Student: How does a binder grip a row of strands whose exposed side chains are mostly polar or charged, and already well served by water?

Tutor: That is the problem at this site on CcmA, a cell shape determination protein from Bacillaceae. Burying its glutamates, histidines and threonines costs hydration, which good packing or new polar partners must repay. All structures and binding outcomes here are computational estimates, and none has been measured.

Student: The target sequence is: MLNKKKPQVDSVDTIIGADTVFEGKISSKTSLRVEGTLQGEVHLDGDLTVGTNGSVTHDVQARNVTLAGHISGNLTVSEKLHILSSGHFEGKARIGALVIEDGAVFDGESQMNKEKSPQKQSDETKEAQPKKQKA

The starting binder, a nanobody, is: QVQLQESGGGLVQPGGSLRLSCAASGSTSSIIIIGWYRQVPGKERELVATILSGGYTNFADSARGRFTISRGNAKNTVYLQMNNLKPEDTAVYYCWSLQKGRGVTSTWGQGTQVTVSS

Computed backbone of the complex, before any changes:
Amino acid sequence: MLNKKKPQVDSVDTIIGADTVFEGKISSKTSLRVEGTLQGEVHLDGDLTVGTNGSVTHDVQARNVTLAGHISGNLTVSEKLHILSSGHFEGKARIGALVIEDGAVFDGESQMNKEKSPQKQSDETKEAQPKKQKA
Amino acid sequence: QVQLQESGGGLVQPGGSLRLSCAASGSTSSIIIIGWYRQVPGKERELVATILSGGYTNFADSARGRFTISRGNAKNTVYLQMNNLKPEDTAVYYCWSLQKGRGVTSTWGQGTQVTVSS
Repeated sequence: MLNKKKPQVDSVDTIIGADTVFEGKISSKTSLRVEGTLQGEVHLDGDLTVGTNGSVTHDVQARNVTLAGHISGNLTVSEKLHILSSGHFEGKARIGALVIEDGAVFDGESQMNKEKSPQKQSDETKEAQPKKQKA
Repeated sequence: QVQLQESGGGLVQPGGSLRLSCAASGSTSSIIIIGWYRQVPGKERELVATILSGGYTNFADSARGRFTISRGNAKNTVYLQMNNLKPEDTAVYYCWSLQKGRGVTSTWGQGTQVTVSS
């Protein structure tokens, strides 16, 4: 019998390791952890965790996302996006609920999926665009 | 820190070509992805093309087949070759980089205008 008690998609079937660079599409009925560099598409029924040194660029769809690293592009999260203090999101997001910790960056537009109220935390999020340089 | 400087924008007729350049300076060895976004006023930024430090490329559907992305000999310069330009390609084009150090951070250039108009 399994000793680990998990509701459903808590197990992680696939890990992109810290020294790994991946270009392509990943589709899974379960969850993915990214500690390295992923360029392409991630389509999960389960959850995505992006570690502090991890990044995903282009397209992400997942149930829950825990972000300590970087996501750039289009993000669809059917339940909760949780951006930790080191996390950085740029782009467009459609999300069920949003939790942003102090220090996290959400730079872009978000659209809530449901009528439920989004949860807001201390929100020193920089919504401004890329840094501008002027002489 | 990474700094990005774009050049090569301008006015071009439909069907024409432009080559954008992005020169990276500073802590460039930490760059893991570099590429281009564009933004039409009043619209969201759109990813156009990226190139990994290992040379693999990716393109938005709107750019695939018409645009190419490459690195210069010194690998601190990235080029976006845009062919068969259309009015809908009119936008500000931003160089963008992702670098890895104590964490993952991004940097944006100042932007260069591309206008496709007869």

Tutor: We number each chain sequentially, without an antibody numbering scheme. Each step makes one replacement in the baseline, meaning the best design so far.

Student: What does S106->P do in the binder's CDR3?

Tutor: Predicted affinity decreases sharply. S106 hydrogen-bonds to target H70 and E90 and lies against H70. Proline has no hydroxyl and constrains the backbone, either of which could matter. The variant has no reliable binding pose, so its own contacts are unknown.

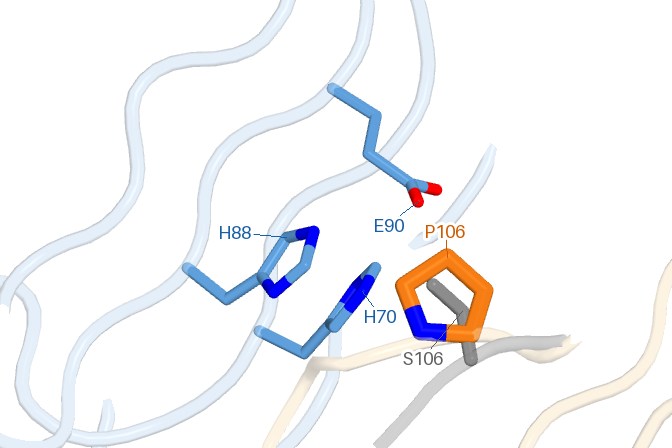
S106->P overlaid on the baseline pose near target H70, H88 and E90, with the old side chain gray, the new one orange and target residues blue. In every panel, a dashed line is a polar contact in that particular model; the text counts only contacts that most of the models share.

Student: And S106->H?

Tutor: This is a far poorer predicted binder, again with no dependable pose. Histidine can form hydrogen bonds, but its ring probably cannot place them where serine's short side chain meets target H70 and E90.

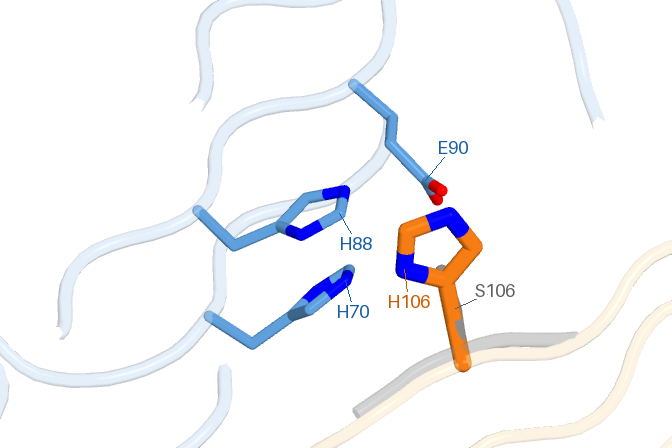
S106->H overlaid on the baseline pose, with target H70, H88 and E90.

Student: What about K100->L, also in CDR3?

Tutor: It is computed to be strongly unfavorable. K100 rests against target N53 and hydrogen-bonds to the backbone of target A18. Leucine keeps a hydrocarbon chain but lacks the amino group, so losing that polar anchor may be why no convincing complex emerges.

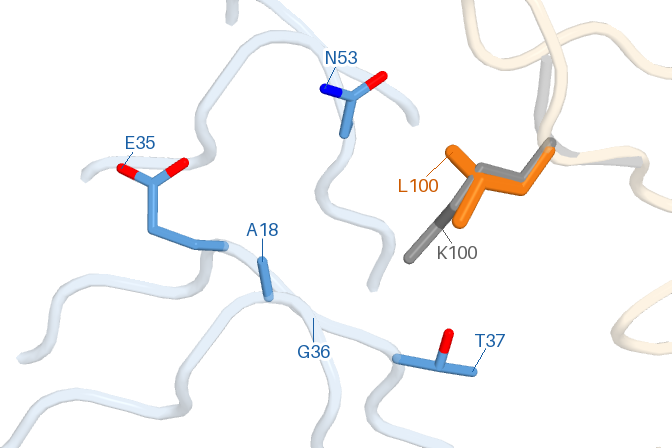
K100->L overlaid on the baseline pose, with target A18, T37 and N53.

Student: In CDR2, how does L52->F fare?

Tutor: Expect a much weaker binder. L52 nestles against target V21 and Q39, and the valine offers one of the site's few nonpolar contacts. Phenylalanine is hydrophobic too, but its larger, flat ring may fit badly. Its placement on the target is uncertain.

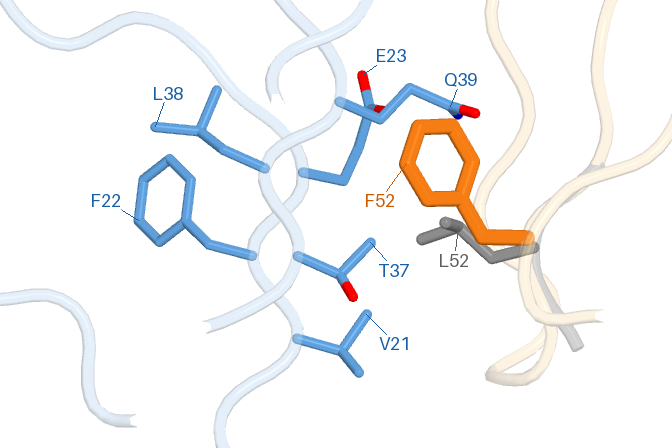
L52->F overlaid on the baseline pose, with target V21, E23 and Q39.

Student: What happens with S106->W?

Tutor: Predicted affinity falls a long way. Tryptophan puts a large double ring where a small hydroxyl meets target H70 and E90. Crowding is a reasonable guess, though there is no trustworthy pose to confirm it.

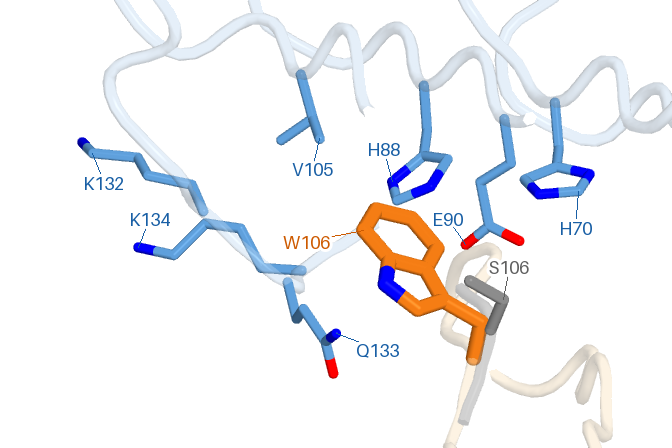
S106->W, with target H70, H88 and E90.

Student: And S106->G?

Tutor: That is also a far poorer predicted binder, without a settled pose. Glycine cannot crowd anything, so bulk alone does not account for this position. All four replacements remove the hydroxyl, which suggests that serine's compact hydrogen bonding matters, although glycine may also loosen the loop.

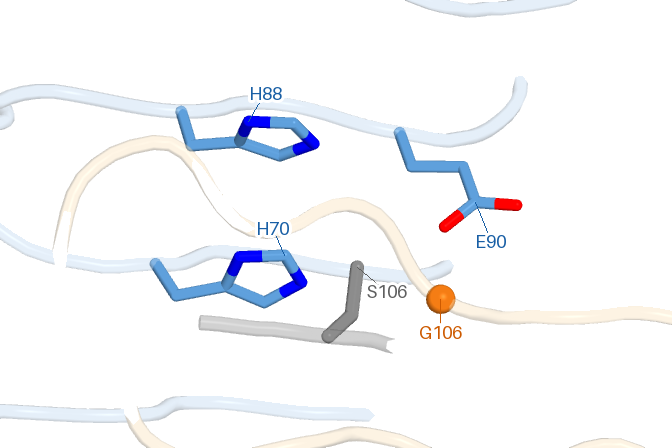
S106->G, with target H70, H88 and E90.

Student: What does L98->F do in CDR3?

Tutor: It is computed to be highly unfavorable. L98 sits against target H70. An aromatic ring can stack on histidine, but only with the right room and angle, and these may be missing here. No credible binding arrangement is found.

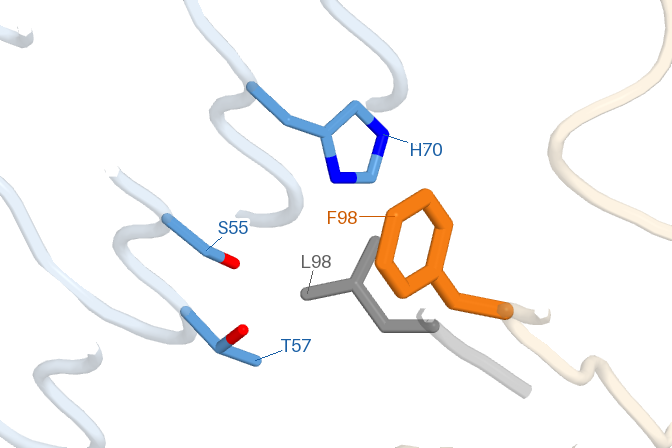
L98->F, with target S55, T57 and H70.

Student: How about G103->F in the same loop?

Tutor: The variant is expected to bind much more weakly, and its pose is unreliable. G103 only grazes target T52 and N53, so lost contacts explain little. The loop may need glycine's backbone freedom, or there may be no space for a ring.

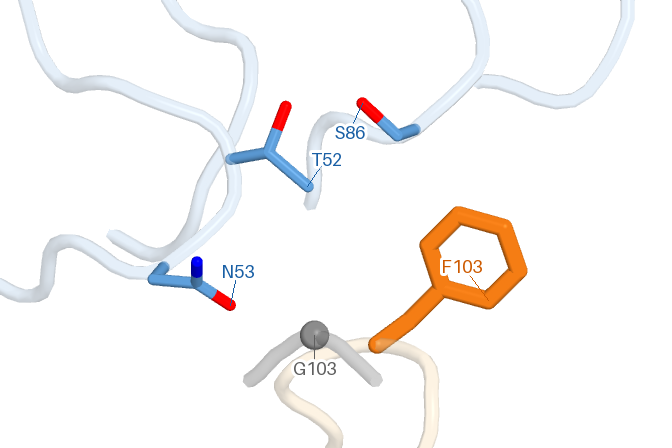
G103->F, with target T52, N53 and S86.

Student: What comes of N58->L in CDR2?

Tutor: Predicted affinity decreases, though less drastically. Leucine keeps asparagine's packing against target Q39 and H58 but cannot make its hydrogen bond to target E23, a plausible cause. There are distant shifts too: binder K100 trades its bond to the target A18 backbone for one to target T37, and binder S106 loses its bond to target H70.

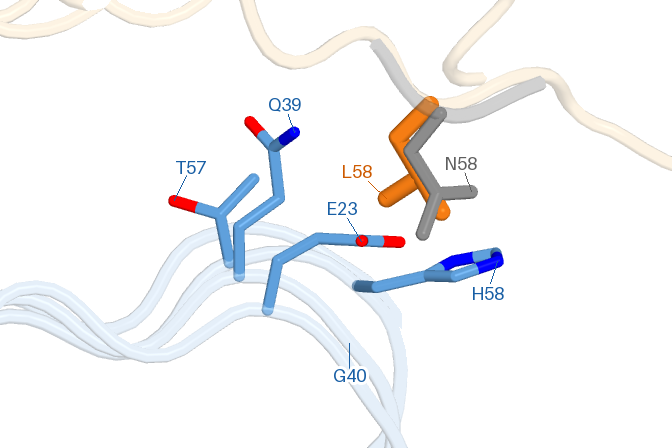
N58->L, with target E23, Q39 and H58.

Student: And L52->Y?

Tutor: It is a much poorer predicted binder, with no well-defined pose. Tyrosine brings a hydroxyl, but as with phenylalanine, its ring probably cannot reproduce leucine's fit against target V21 and Q39.

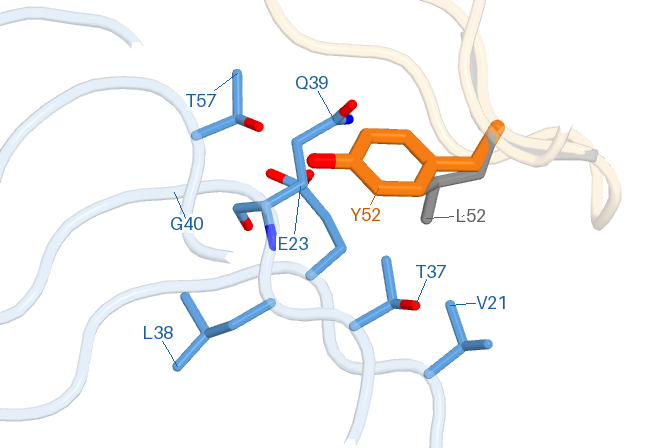
L52->Y overlaid on the baseline pose, with target V21, E23 and Q39.

Student: What about T57->L in the binder's CDR2?

Tutor: Predicted affinity drops steeply, and the complex becomes uncertain. Binder T57 merely brushes target E23 and Q39, so its contacts do not explain the result. Threonine may help shape the strand that presents its neighbors, Y56 and N58.

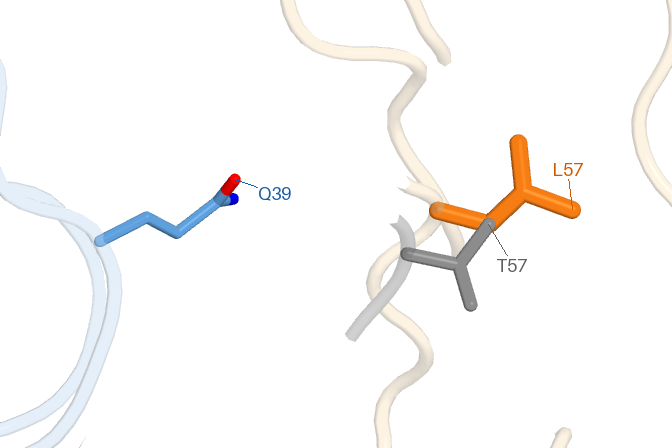
T57->L, with target Q39.

Student: How does G54->S fare in that loop?

Tutor: It is a better predicted binder and becomes the baseline. Neither glycine nor serine keeps a steady contact with the target here. Elsewhere, binder E46 gains a salt bridge to target K92, while binder S106 loses its hydrogen bond to target H70. Serine might steady the loop, but the contacts give no clear cause.

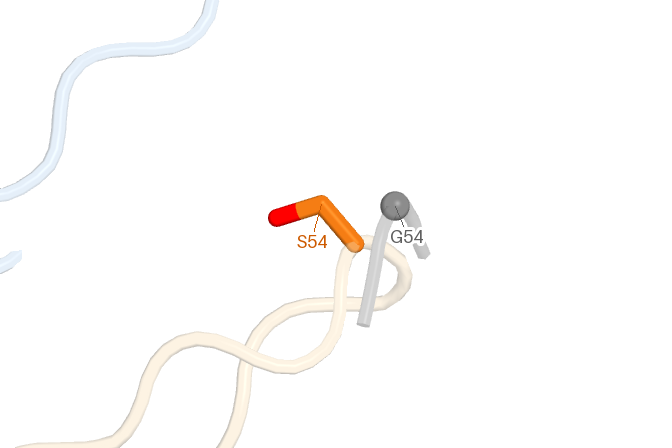
G54->S, with no target residue near enough to be drawn.

Student: With S54 in place, what does L52->R do?

Tutor: It is computed to be very unfavorable, with no reliable pose. Although target E23 is nearby, arginine puts a long, charged side chain where leucine meets target V21 and Q39. Together with the two aromatic replacements, this suggests a need for compact nonpolar packing.

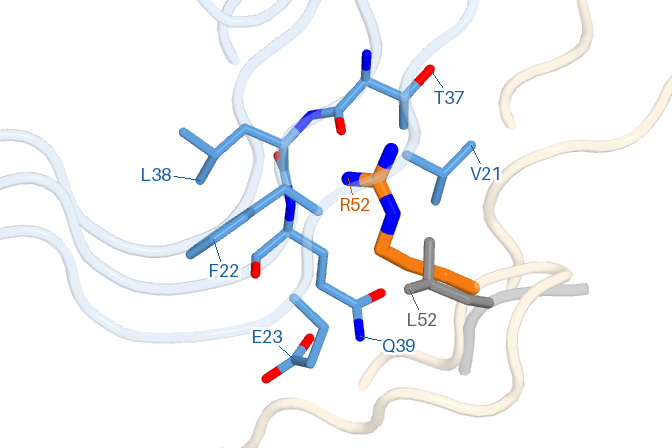
L52->R overlaid on the baseline pose, with target V21, E23 and Q39.

Student: And Y56->W in CDR2?

Tutor: Predicted affinity is essentially unchanged, so the baseline keeps tyrosine. Both rings lie against target E23, and both residues hydrogen-bond to target Q39 through their own backbone. The larger ring seems to fit without adding anything useful.

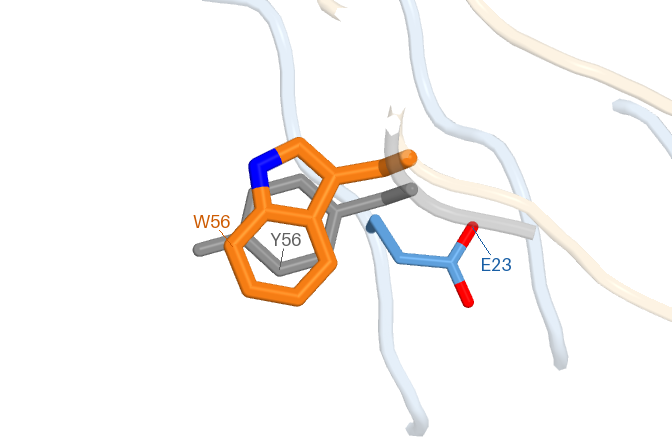
Y56->W, with target E23.

Student: What happens with W96->Y in CDR3?

Tutor: A far weaker binder is expected. W96 covers target T57 and S72 while hydrogen-bonding to target E90. Tyrosine has a smaller ring and a differently placed donor, so it probably cannot do both jobs. No pose is firm enough to show which one suffers.

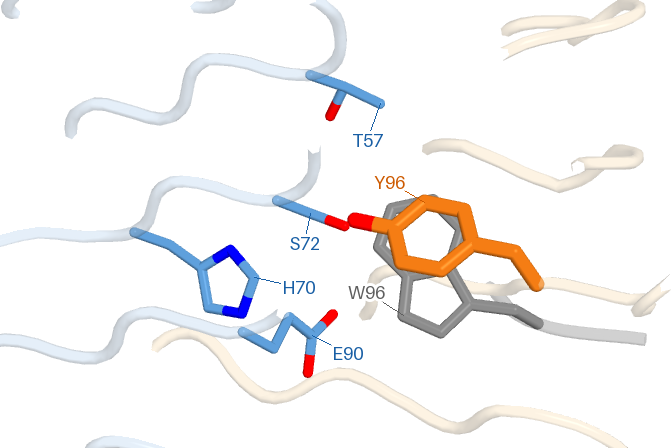
W96->Y, with target T57, H70, S72 and E90.

Student: What about Y56->R?

Tutor: It is computed to be about neutral and is not carried forward. Arginine preserves the packing on target E23 and the backbone bond to target Q39, and adds a salt bridge to E23. Binder L52 also gains contact with E23, while the bridge from binder E46 to target K92 disappears. The changes may cancel, or an exposed ion pair may be worth little in water.

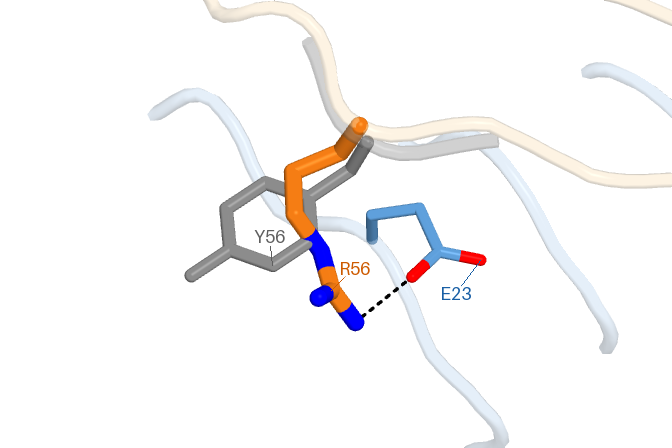
Y56->R, with target E23.

Student: How does V104->E do in CDR3?

Tutor: Predicted affinity decreases greatly, and no dependable complex emerges. V104 fits against target N53 and H70. Glutamate exchanges a small nonpolar contact for a charge that is likely costly to bury, especially on a surface already rich in acids.

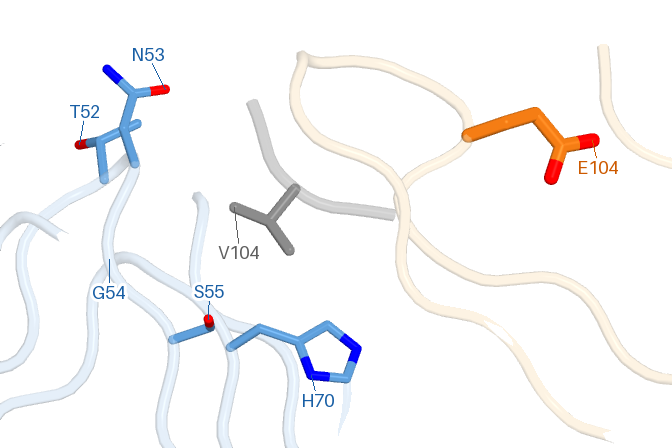
V104->E overlaid on the baseline pose, with target N53, S55 and H70.

Student: And N58->H?

Tutor: Predicted affinity increases, and this becomes the baseline. Binder H58 keeps the hydrogen bond to target E23, though it no longer packs against that residue. Its ring retains contact with target Q39 and H58 and also reaches target G40 and E41. Elsewhere, binder R45 gains a hydrogen bond to the target D107 backbone, and the bridge from binder E46 to target K92 is lost. Given leucine's result, the likely benefit is broader packing with the polar bond intact.

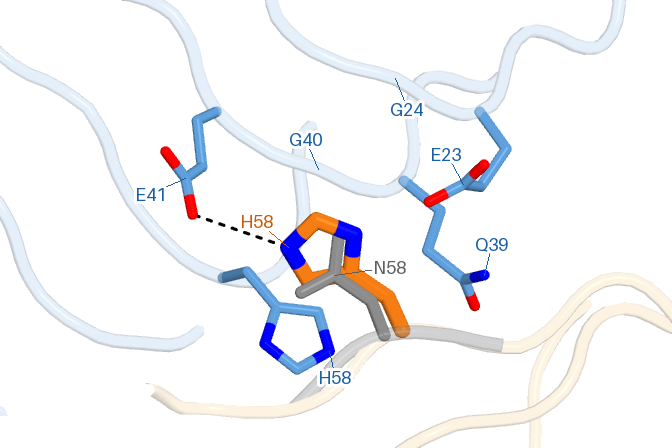
N58->H, with target E23, Q39, G40, E41 and H58.

Student: Which design is best overall?

Tutor: The one carrying G54->S and N58->H. It is a far better predicted binder than the start, with a confidently modelled interface.

Its sequence is: QVQLQESGGGLVQPGGSLRLSCAASGSTSSIIIIGWYRQVPGKERELVATILSSGYTHFADSARGRFTISRGNAKNTVYLQMNNLKPEDTAVYYCWSLQKGRGVTSTWGQGTQVTVSS

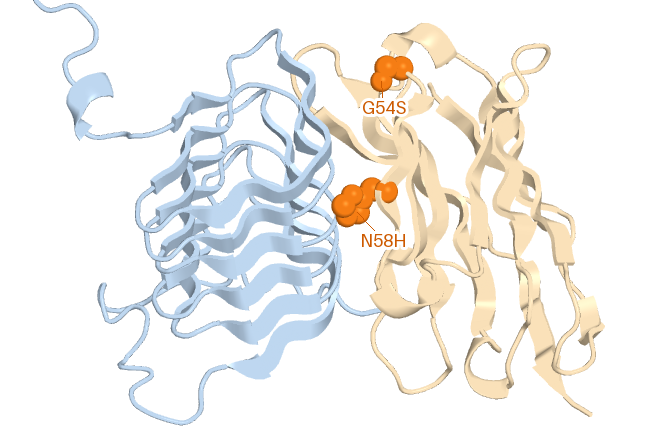
The whole final complex, with the target pale blue, the binder pale orange and the side chains from G54->S and N58->H as orange spheres.

Student: So what does this target want from a binder?

Tutor: The predictions favor well-placed hydrogen-bond donors surrounded by closely fitted packing. Target E90 takes bonds from binder W96, S106 and framework W108. Position 96 favors tryptophan over tyrosine, and 106 favors serine, whose bond to E90 persists in the best design while its bond to target H70 does not. Binder L98 and V104 supply modest aliphatic side chains against target H70, and K100 offers a long donor to the backbone of target A18 and N53.

In CDR2, the predictions favor leucine at 52 against target V21 and Q39, and histidine at 58, bonding to target E23 while covering nearby surface. Serine is preferred to glycine at 54, perhaps indirectly, and 56 accepts tyrosine, tryptophan or arginine about equally. Binder T50 bonds to target Q39 and H58, and framework R45 pairs with target D107, though neither is varied here.

The computed results argue against rings at binder positions 52, 98 and 103, arginine at 52, glutamate at 104, and leucine in place of the polar residues at 57, 58 and 100. Even lightly contacting positions can be sensitive, and an added salt bridge need not raise predicted affinity.